# An antibody Fv against a putative tRNA methyltransferase

Our target was a putative tRNA (cytidine(34)-2'-O)-methyltransferase.

Target sequence: MPQIVLVNPQIPPNTGNIARTCAATGTELHLVGPLGFEISDRYLKRAGLDYWPYVKFHYHDSIEVFQSVQKQRGGRCLGFSVRGDFNYINFEFQADDWLLFGSETAGLPAATLSTCDSTLYIPMYEPGVRSLNLSVSVAIGLFECRRQLGYLQ

Starting Fv: VH: EVKLEESGGGLVQAGGSMKLSCVASGFTFSKAYMNWVRQSPEKGLEWVAEILSKAYGYATHYAESVKGRFSISRDDSRSTVYLQMNNLRAEDTGIYYCTRPRTLFSPGNYYWGQGTSVTVSS VL: DIVLTQSPASLAVSPGQRATISCRPSESITSFFFNDFNWFQQKPGQPPKLLIYAASTLLSGVPARFTGSGSGTDFSLNIHPMEEDDIAMYFCQQLSSDPITFGGGTKLEIK

This is the structural model for those sequences.
């Protein structure tokens, strides 16, 4: 089952939307610090975000901590970047893949991208639109991966 | 070495106003939720107000007993949280603590300042 | 508001014996990630100091003689063996639901 990894997320609503997508699909969600924000149960309840108990959620203090966990579990690290090497639709996903997405402001750090097994991009028609919203990019990548692996039945 | 240092307390007549300050150090203040909690012999510990971080638009929340009279604010460039207290009542008497609660992704102690005393005379 | 009822209000315990403090919320404490239920110790002239968070997790540096337990509507703090240094006020707190509320406190003394 593929896992979603957010590296240095900065915008709470984006992380919240991604968490909802992960809860609905039974997908593990990994957050890699430092984050641009803090979360508390009171905030989640105040905002009516009742799906958080269903999120298979993990937090890592740093990219190095995450990489240690990932190496122990295995699977490929696939970095999503506008400058990725492969069109995501042509890439063959595996059930133990880790789909990495960067911060809203800077994307994945170059050091993180260089350690990925492959880098993927989502093709864009309009050059004046530099990137998609983080939660949209996650949904696109996750659901293509799930389509290929037969999880949409 | 987290430190929270409150100031601005003292004696004030009922109906008066007072502004408390709390200077923070030893953590990333701009990401933190900040609270005021007060303590009196009659009511014990009572949460007063909360201000969220910039990521949450600096949203504020108040205890019902102080709503409309108290205003919490912050200045991230000075790592300082404030409590403006207007139309003070005798029941507002107590020790006012600046606090930083634990949150899901902020491992560490639940931090309290040493408190500043507020006495509202009738 | 979730009212936290602590009992007893005052407790005297002989050194080496067991002290037990109860905290009963008016509603079940539920959390998405943590059980945000805390125990604080407060000595005279000092602010409260966190002892236990998430109902049962001992804060680093707090002596192992402190034990927190419980869930839902029934929480307890246990101190065994009781020591003179443990003379203080003790408060429970929930911060899982708005507004944050505290118990009324328990004064712990040496018998």
């Amino acid at each position: 089952m593929p896992q979603i990894v957010l590296v240095n997320p900065q915008i709470p609503p984006n992380t919240g939307n991604i968490a909802r997508t992960c809860a609905a699909t039974g997908t593990e969600l990994h957050l890699v610090g430092p984050l641009g924000f803090e979360i508390s149960d009171r905030y989640l309840k105040r905002a009516g975000l009742d799906y958080w108990p269903y999120v298979k959620f993990h937090y890592h203090d740093s990219i190095e901590v995450f990489q240690s966990v990932q190496k122990q579990r295995g699977g490929r690290c696939l970095g999503f970047s506008v400058r990725g090497d492969f069109n995501y639709i042509n890439f063959e996903f595996q059930a133990d893949d880790w789909l990495l997405f960067g911060s809203e402001t800077a994307g994945l750090p170059a050091a993180t991208l260089s350690t990925c097994d492959s880098t993927l991009y989502i093709p864009m028609y309009e050059p004046g639109v530099r990137s998609l919203n983080l939660s949209v990019s996650v949904a696109i990548g996750l659901f293509e991966c799930r389509r290929q692996l037969g999880y949409l039945q | 070495e987290v430190k929270l240092e409150e100031s601005g307390g003292g004696l004030v007549q009922a109906g008066g106003s007072m502004k408390l300050s709390c200077v923070a150090s030893g953590f990333t203040f701009s990401k933190a939720y900040m609270n005021w909690v007060r303590q009196s012999p009659e009511k014990g510990l009572e949460w007063v107000a909360e201000i969220l971080s910039k990521a949450y638009g600096y949203a504020t929340h108040y205890a019902e007993s102080v709503k409309g009279r108290f205003s919490i604010s912050r200045d991230d460039s000075r790592s300082t949280v404030y409590l403006q207290m207007n139309n003070l009542r005798a029941e507002d008497t107590g020790i006012y603590y600046c606090t930083r609660p634990r949150t899901l992704f902020s491992p560490g102690n639940y931090y309290w300042g040493q408190g500043t005393s507020v006495t509202v005379s009738s | 508001d979730i009212v936290l009822t602590q009992s007893p209000a005052s407790l005297a315990v002989s050194p080496g014996q067991r002290a037990t403090i109860s905290c009963r919320p008016s509603e079940s404490i539920t959390s998405f990630f943590f059980n945000d239920f805390n125990w604080f110790q407060q000595k005279p002239g000092q602010p409260p100091k966190l002892l236990i968070y998430a109902a049962s997790t001992l804060l680093s540096g707090v002596p192992a003689r402190f034990t927190g337990s419980g869930s839902g509507t029934d929480f307890s703090l246990n101190i065994h063996p009781m020591e003179e240094d443990d003379i203080a006020m003790y408060f429970c707190q929930q911060l899982s639901s708005d507004p944050i509320t505290f118990g009324g406190g328990t004064k712990l003394e040496i018998k």

Nothing here was measured in an experiment: the structures and the effects on binding were all computational predictions.

## The light chain at R42 and R46

We began with L:D98->S. (H: and L: mark the antibody's heavy and light chains, target residues have no prefix, and each chain is numbered sequentially.) This CDR-L3 aspartate lay against R42 and R46 and formed salt bridges with them.

The variant came out far behind in the prediction, so the starting design remained the parent, our best design so far. No reliable binding pose emerged, which left no new contacts to inspect. Most likely, a small neutral serine could not replace a carboxylate beside those positively charged arginines.

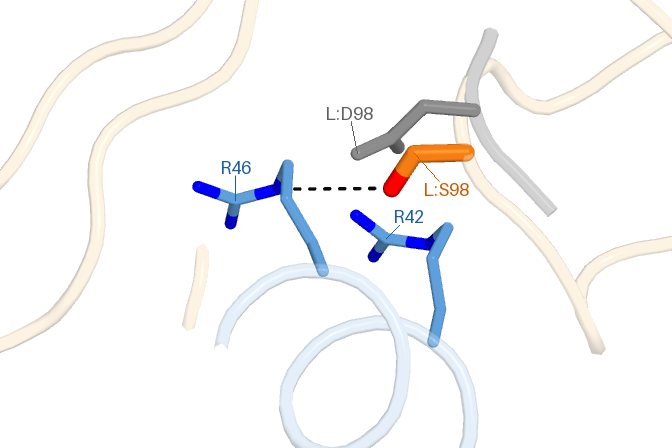
L:D98->S beside R42 and R46, with the old side chain in gray, the new one in orange and target residues in blue. The close-ups each come from a single predicted structure, whose polar contacts are dashed; the text goes by what most predictions agree on, which may be fewer bonds.

## The aromatic contacts and the loops around E38

Next came H:A32->M, H:F105->A, H:S106->G and L:F32->Y together. H:A32 only grazed E38, while H:S106 hydrogen-bonded to it. H:F105 rested on a hydrophobic patch of L31, L35, I39, F57 and Y59, and L:F32 lay against L44, K45, W52 and P53, its backbone bonded to D41.

The prediction put this variant level with the parent, which stayed. L:Y32 kept the old contacts and H:M32 still grazed E38, but H:A105 largely left the patch and H:G106 made no lasting contact. Among other shifts, H:S53 bonded to E38 and H:L104 reached Y59. Such gains may have offset the losses, though the individual effects could not be separated.

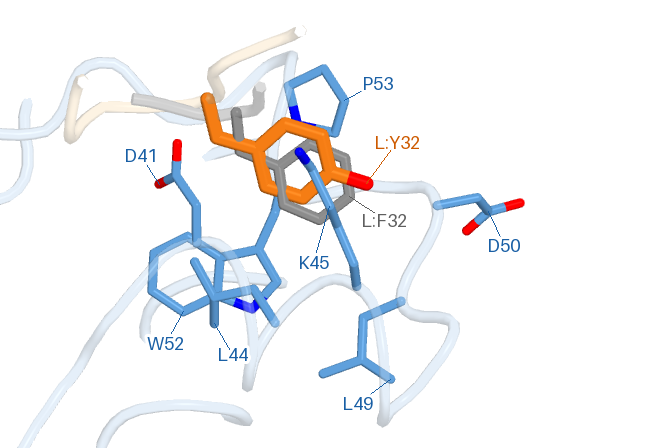
L:F32->Y among D41, L44, K45, W52 and P53.

H:S53->G changed a CDR-H2 residue that had no lasting contact with the target. It came out ahead in the prediction and became the parent. The glycine made no steady contact either, but the L:L95 backbone now hydrogen-bonded to R42, and L:S97 to K45. Glycine allows backbone angles that other residues resist, so perhaps the loop relaxed and the Fv settled differently.

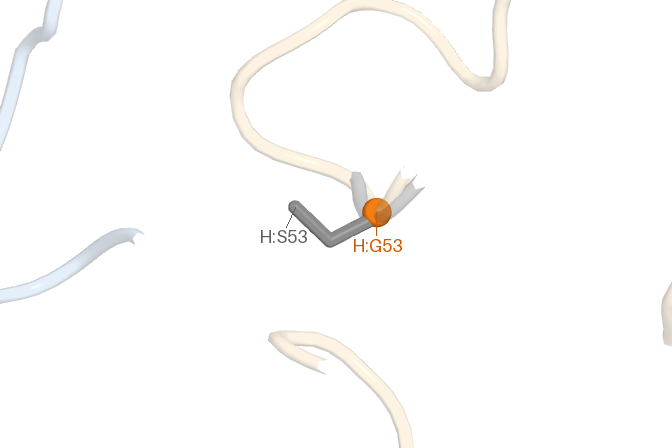
H:S53->G, with no target residue near enough to be drawn.

Then came H:R100->G, at a CDR-H3 arginine that formed a salt bridge with E38. In the prediction, it fell far behind the parent and was dropped. Glycine offered E38 nothing, and although H:L52 gained contact with Y43, the L:L95 bond to R42 and the L:D98 packing against R46 disappeared. The arginine probably balanced the charge of a glutamate closely surrounded by the antibody, and it may also have supported the loop.

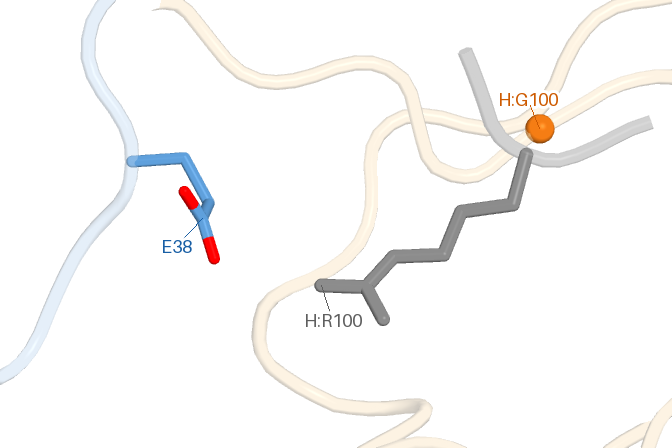
H:R100->G next to E38.

What about H:K31->I? This CDR-H1 lysine touched G36 and hydrogen-bonded to the backbone of L35. The variant finished ahead in the prediction and was carried forward. Isoleucine gave up that bond but lay along G36, F37 and E38, while H:L104 gained contact with F57. This stretch of target loop seemed to suit a compact nonpolar side chain better than a flexible charged one.

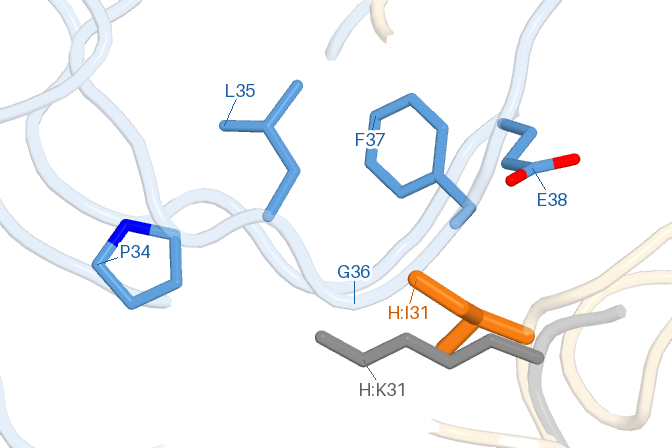
H:K31->I along the target stretch from P34 to E38.

H:T103->L altered a CDR-H3 threonine that leaned on E38. The predicted result was essentially a tie, and threonine stayed. Leucine reached S40 as well as E38, and L:S31 bonded to D41, but H:I31 lost E38 and H:L104 lost F57. The extra bulk apparently just traded some contacts for others.

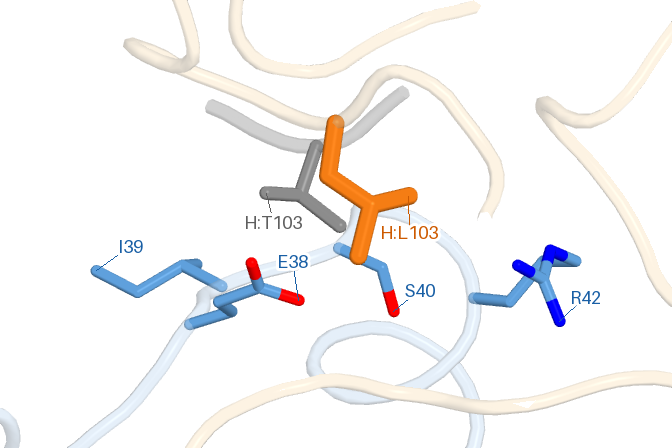
H:T103->L near E38, I39, S40 and R42.

With H:Y56->S we returned to CDR-H2, where the tyrosine sat against P12, F37, E38 and Y43 and hydrogen-bonded to the E38 backbone. This variant landed far behind in the prediction and was set aside. Serine merely brushed P12. It still had a hydroxyl, but presumably lacked both the reach to make the bond and the ring to cover that surface.

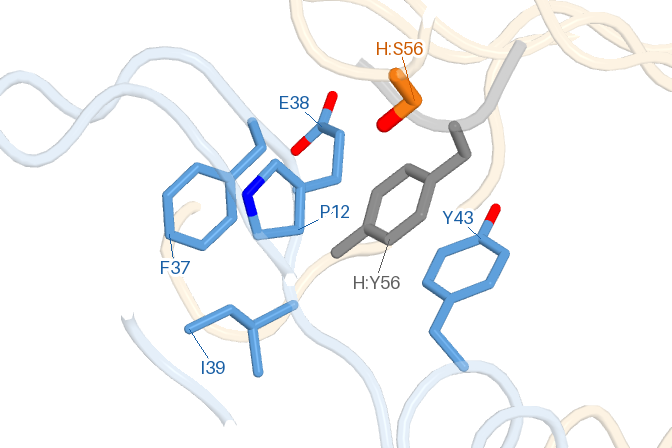
H:Y56->S among P12, F37, E38, I39 and Y43.

## Both chains along the stretch from L35 to R46

The next variant combined H:Y33->F, L:T30->K, L:F37->L and L:L95->E. H:Y33 touched E38 and S40 and hydrogen-bonded with E38. The backbones of L:T30 and L:L95 bonded to K45 and R42, respectively, and L:F37 had no stable target contact.

The combination came out ahead in the prediction, and all four mutations entered the parent. H:F33 kept the packing without the hydrogen bonds, L:K30 kept its backbone bond, L:E95 only skimmed R42, and L:L37 stayed off the target. L:F32 exchanged W52 for L49 and D50, H:L104 picked up W52, and L:S97 lost its bond to K45. Better packing may have outweighed the lost bonds, but no single mutation could be credited.

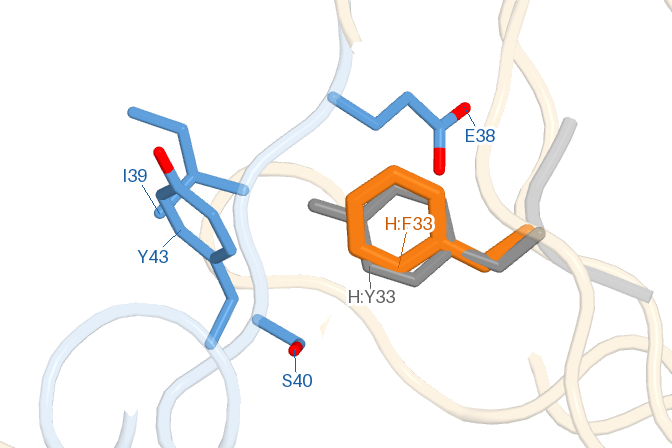
H:Y33->F beside E38, I39, S40 and Y43.

H:N109->D placed a charge at a CDR-H3 position with no persistent target contact. The prediction hardly moved, so the parent stood. Aspartate found no partner either, which probably explained the indifference, although H:L104 slipped off W52 and L:F32 off D50.

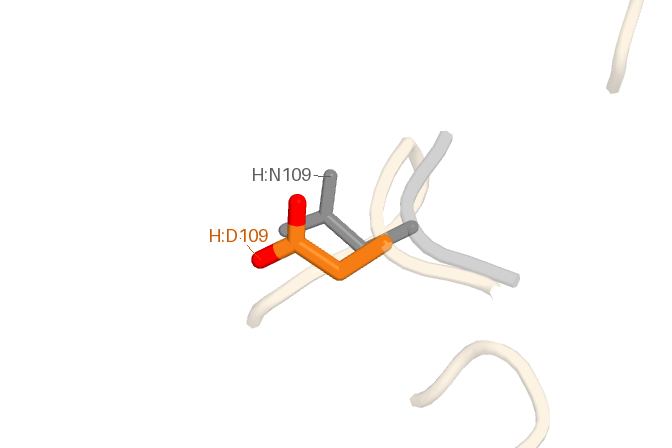
H:N109->D, with no target residue within drawing range.

H:L104->I changed a residue that touched I39, W52 and F57 and paired backbone to backbone with I39. It came out neither ahead nor behind in the prediction, and leucine was retained. Isoleucine preserved those contacts and added S40, while L:S31 bonded to D41. Either isomer seemed adequate, as one might expect when the hydrogen bond belongs to the main chain.

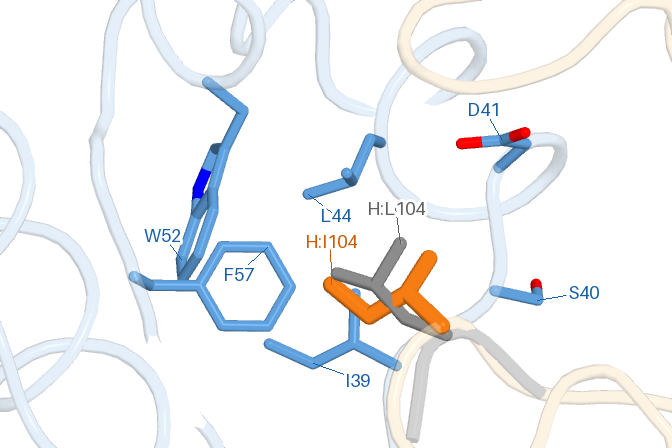
H:L104->I near I39, S40, W52 and F57.

Then we had H:I31->T, H:L52->Y, L:S31->H and L:D36->E. H:I31 covered G36, F37 and E38. H:L52 lightly touched Y43 and R46, as L:S31 did D41 and K45, and L:D36 sat against the similarly charged D41.

This set ended up behind the parent in the prediction and was not kept. H:Y52 did settle against Y43 and hydrogen-bond to R46, but H:T31 lost E38, L:H31 only grazed K45, and L:E36 had no steady contact. Reduced nonpolar packing at H:31 would fit the earlier gain from isoleucine, though any of the four mutations might have contributed.

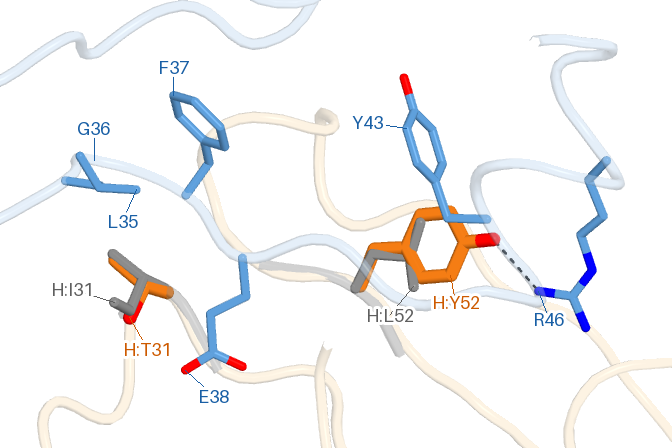
H:I31->T and H:L52->Y with G36, F37, E38, Y43 and R46.

Another combination joined H:I31->N, H:A32->L and H:F105->Y. In the parent, H:I31 lay along G36 to E38, H:A32 just reached E38, and H:F105 occupied the patch of L31, L35, I39, F57 and Y59.

The prediction placed it far behind, leaving the parent unchanged. It yielded no trustworthy pose, so contacts could not tell us why. A hydroxyl in the hydrophobic patch, a polar amide at H:31 or crowding at H:32 were all plausible causes, although the earlier variant with a bulky methionine at H:32 had held level.

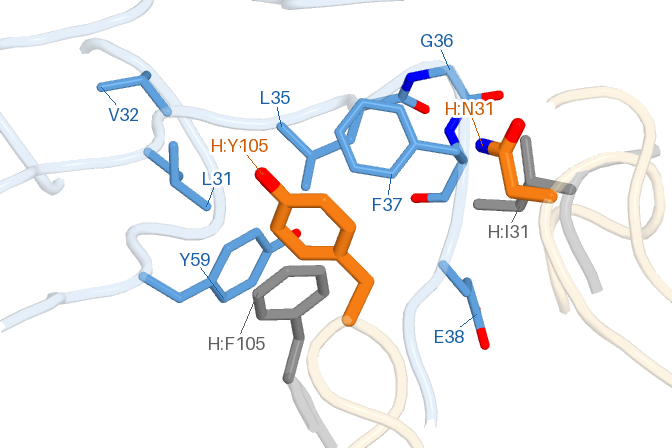
H:F105->Y and H:I31->N, laid onto the parent's pose, near L31, L35, G36, F37, E38 and Y59.

## The light chain around D41 and K45

H:G57->D, L:S31->G and L:L59->A arrived together. L:S31 made glancing contact with D41 and K45, while the other two, in CDR-H2 and CDR-L2, had no regular partner on the target.

This variant moved ahead in the prediction and became the parent. H:D57 and L:A59 remained out of steady contact, and L:G31 only brushed D41. Nearby, however, L:F33 now pressed against D41, the L:F34 backbone bonded to it, and L:S97 took over the K45 bond from L:S96. H:F33 lost S40, and H:L104 lost W52. Glycine may have let CDR-L1 fit around D41, but it was never tested alone.

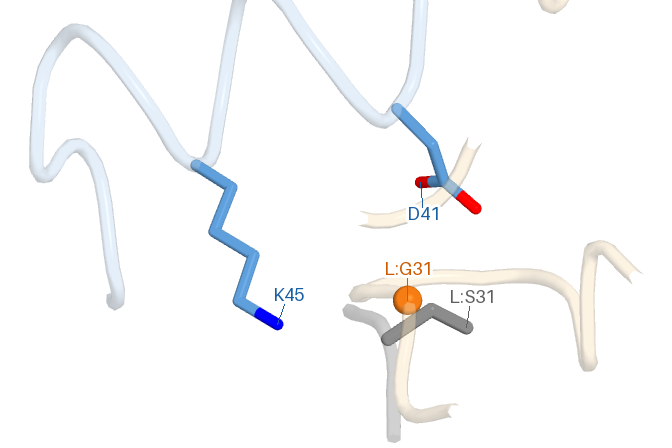
L:S31->G beside D41 and K45.

Then came L:F34->W, L:E95->D and L:S96->D. The L:F34 backbone bonded to D41, L:E95 skimmed R42, and L:S96 skimmed R42 and K45. Variant and parent ran about even in the prediction, so the parent stayed.

L:D96 formed a salt bridge with K45 but also sat near the negative D41, and L:D95 only grazed D41 and R42. The backbone bonds from L:33 and L:34 to D41 were lost, along with L:F33 packing against D41 and L44. The new attraction was probably cancelled by these costs.

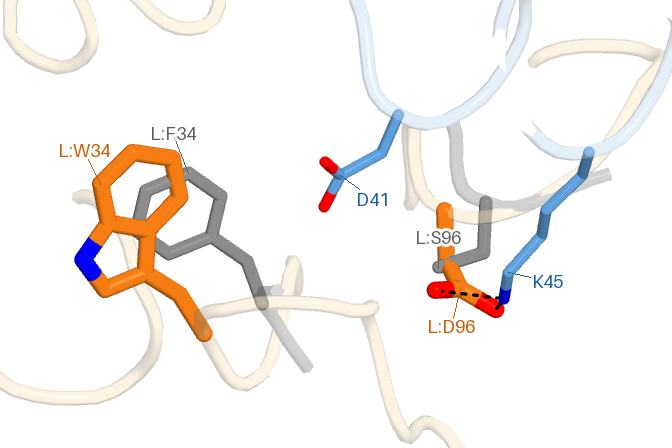
L:S96->D and L:F34->W beside D41 and K45.

## The whole interface

The best design overall carried H:K31->I, H:Y33->F, H:S53->G, H:G57->D, L:T30->K, L:S31->G, L:F37->L, L:L59->A and L:L95->E. It came out far ahead of the starting design in the prediction, with a confidently modelled interface.

Final Fv: VH: EVKLEESGGGLVQAGGSMKLSCVASGFTFSIAFMNWVRQSPEKGLEWVAEILGKAYDYATHYAESVKGRFSISRDDSRSTVYLQMNNLRAEDTGIYYCTRPRTLFSPGNYYWGQGTSVTVSS VL: DIVLTQSPASLAVSPGQRATISCRPSESIKGFFFNDLNWFQQKPGQPPKLLIYAASTLASGVPARFTGSGSGTDFSLNIHPMEEDDIAMYFCQQESSDPITFGGGTKLEIK

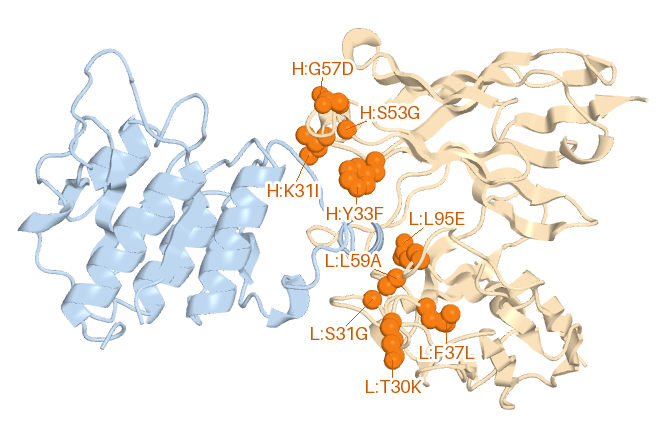
The whole final complex, with the target in pale blue, the antibody in pale orange and side chains that differ from the start as orange spheres.

So what did this target want? The predictions favored complementary charges, with aspartate at L:98 facing R42 and R46 and arginine at H:100 facing E38. H:E50, never varied, also paired with those target arginines. Around E38 they favored close packing, from tyrosine at H:56 and nonpolar isoleucine at H:31, with either leucine or isoleucine at H:104 beside I39.

Aromatic rings at H:105, L:32 and L:33 covered hydrophobic surfaces, though one combination gave up the H:105 ring without a net predicted cost. Glycine was favored at H:53, and possibly at L:31, despite making little or no contact itself.

The predictions argued most clearly against shrinking L:D98, H:R100 or H:Y56 to serine or glycine. Less certainly, since the evidence came from combinations, they argued against polar groups at H:31 and H:105. Added acid near D41 brought no net predicted gain in a variant that also lost backbone bonds from CDR-L1.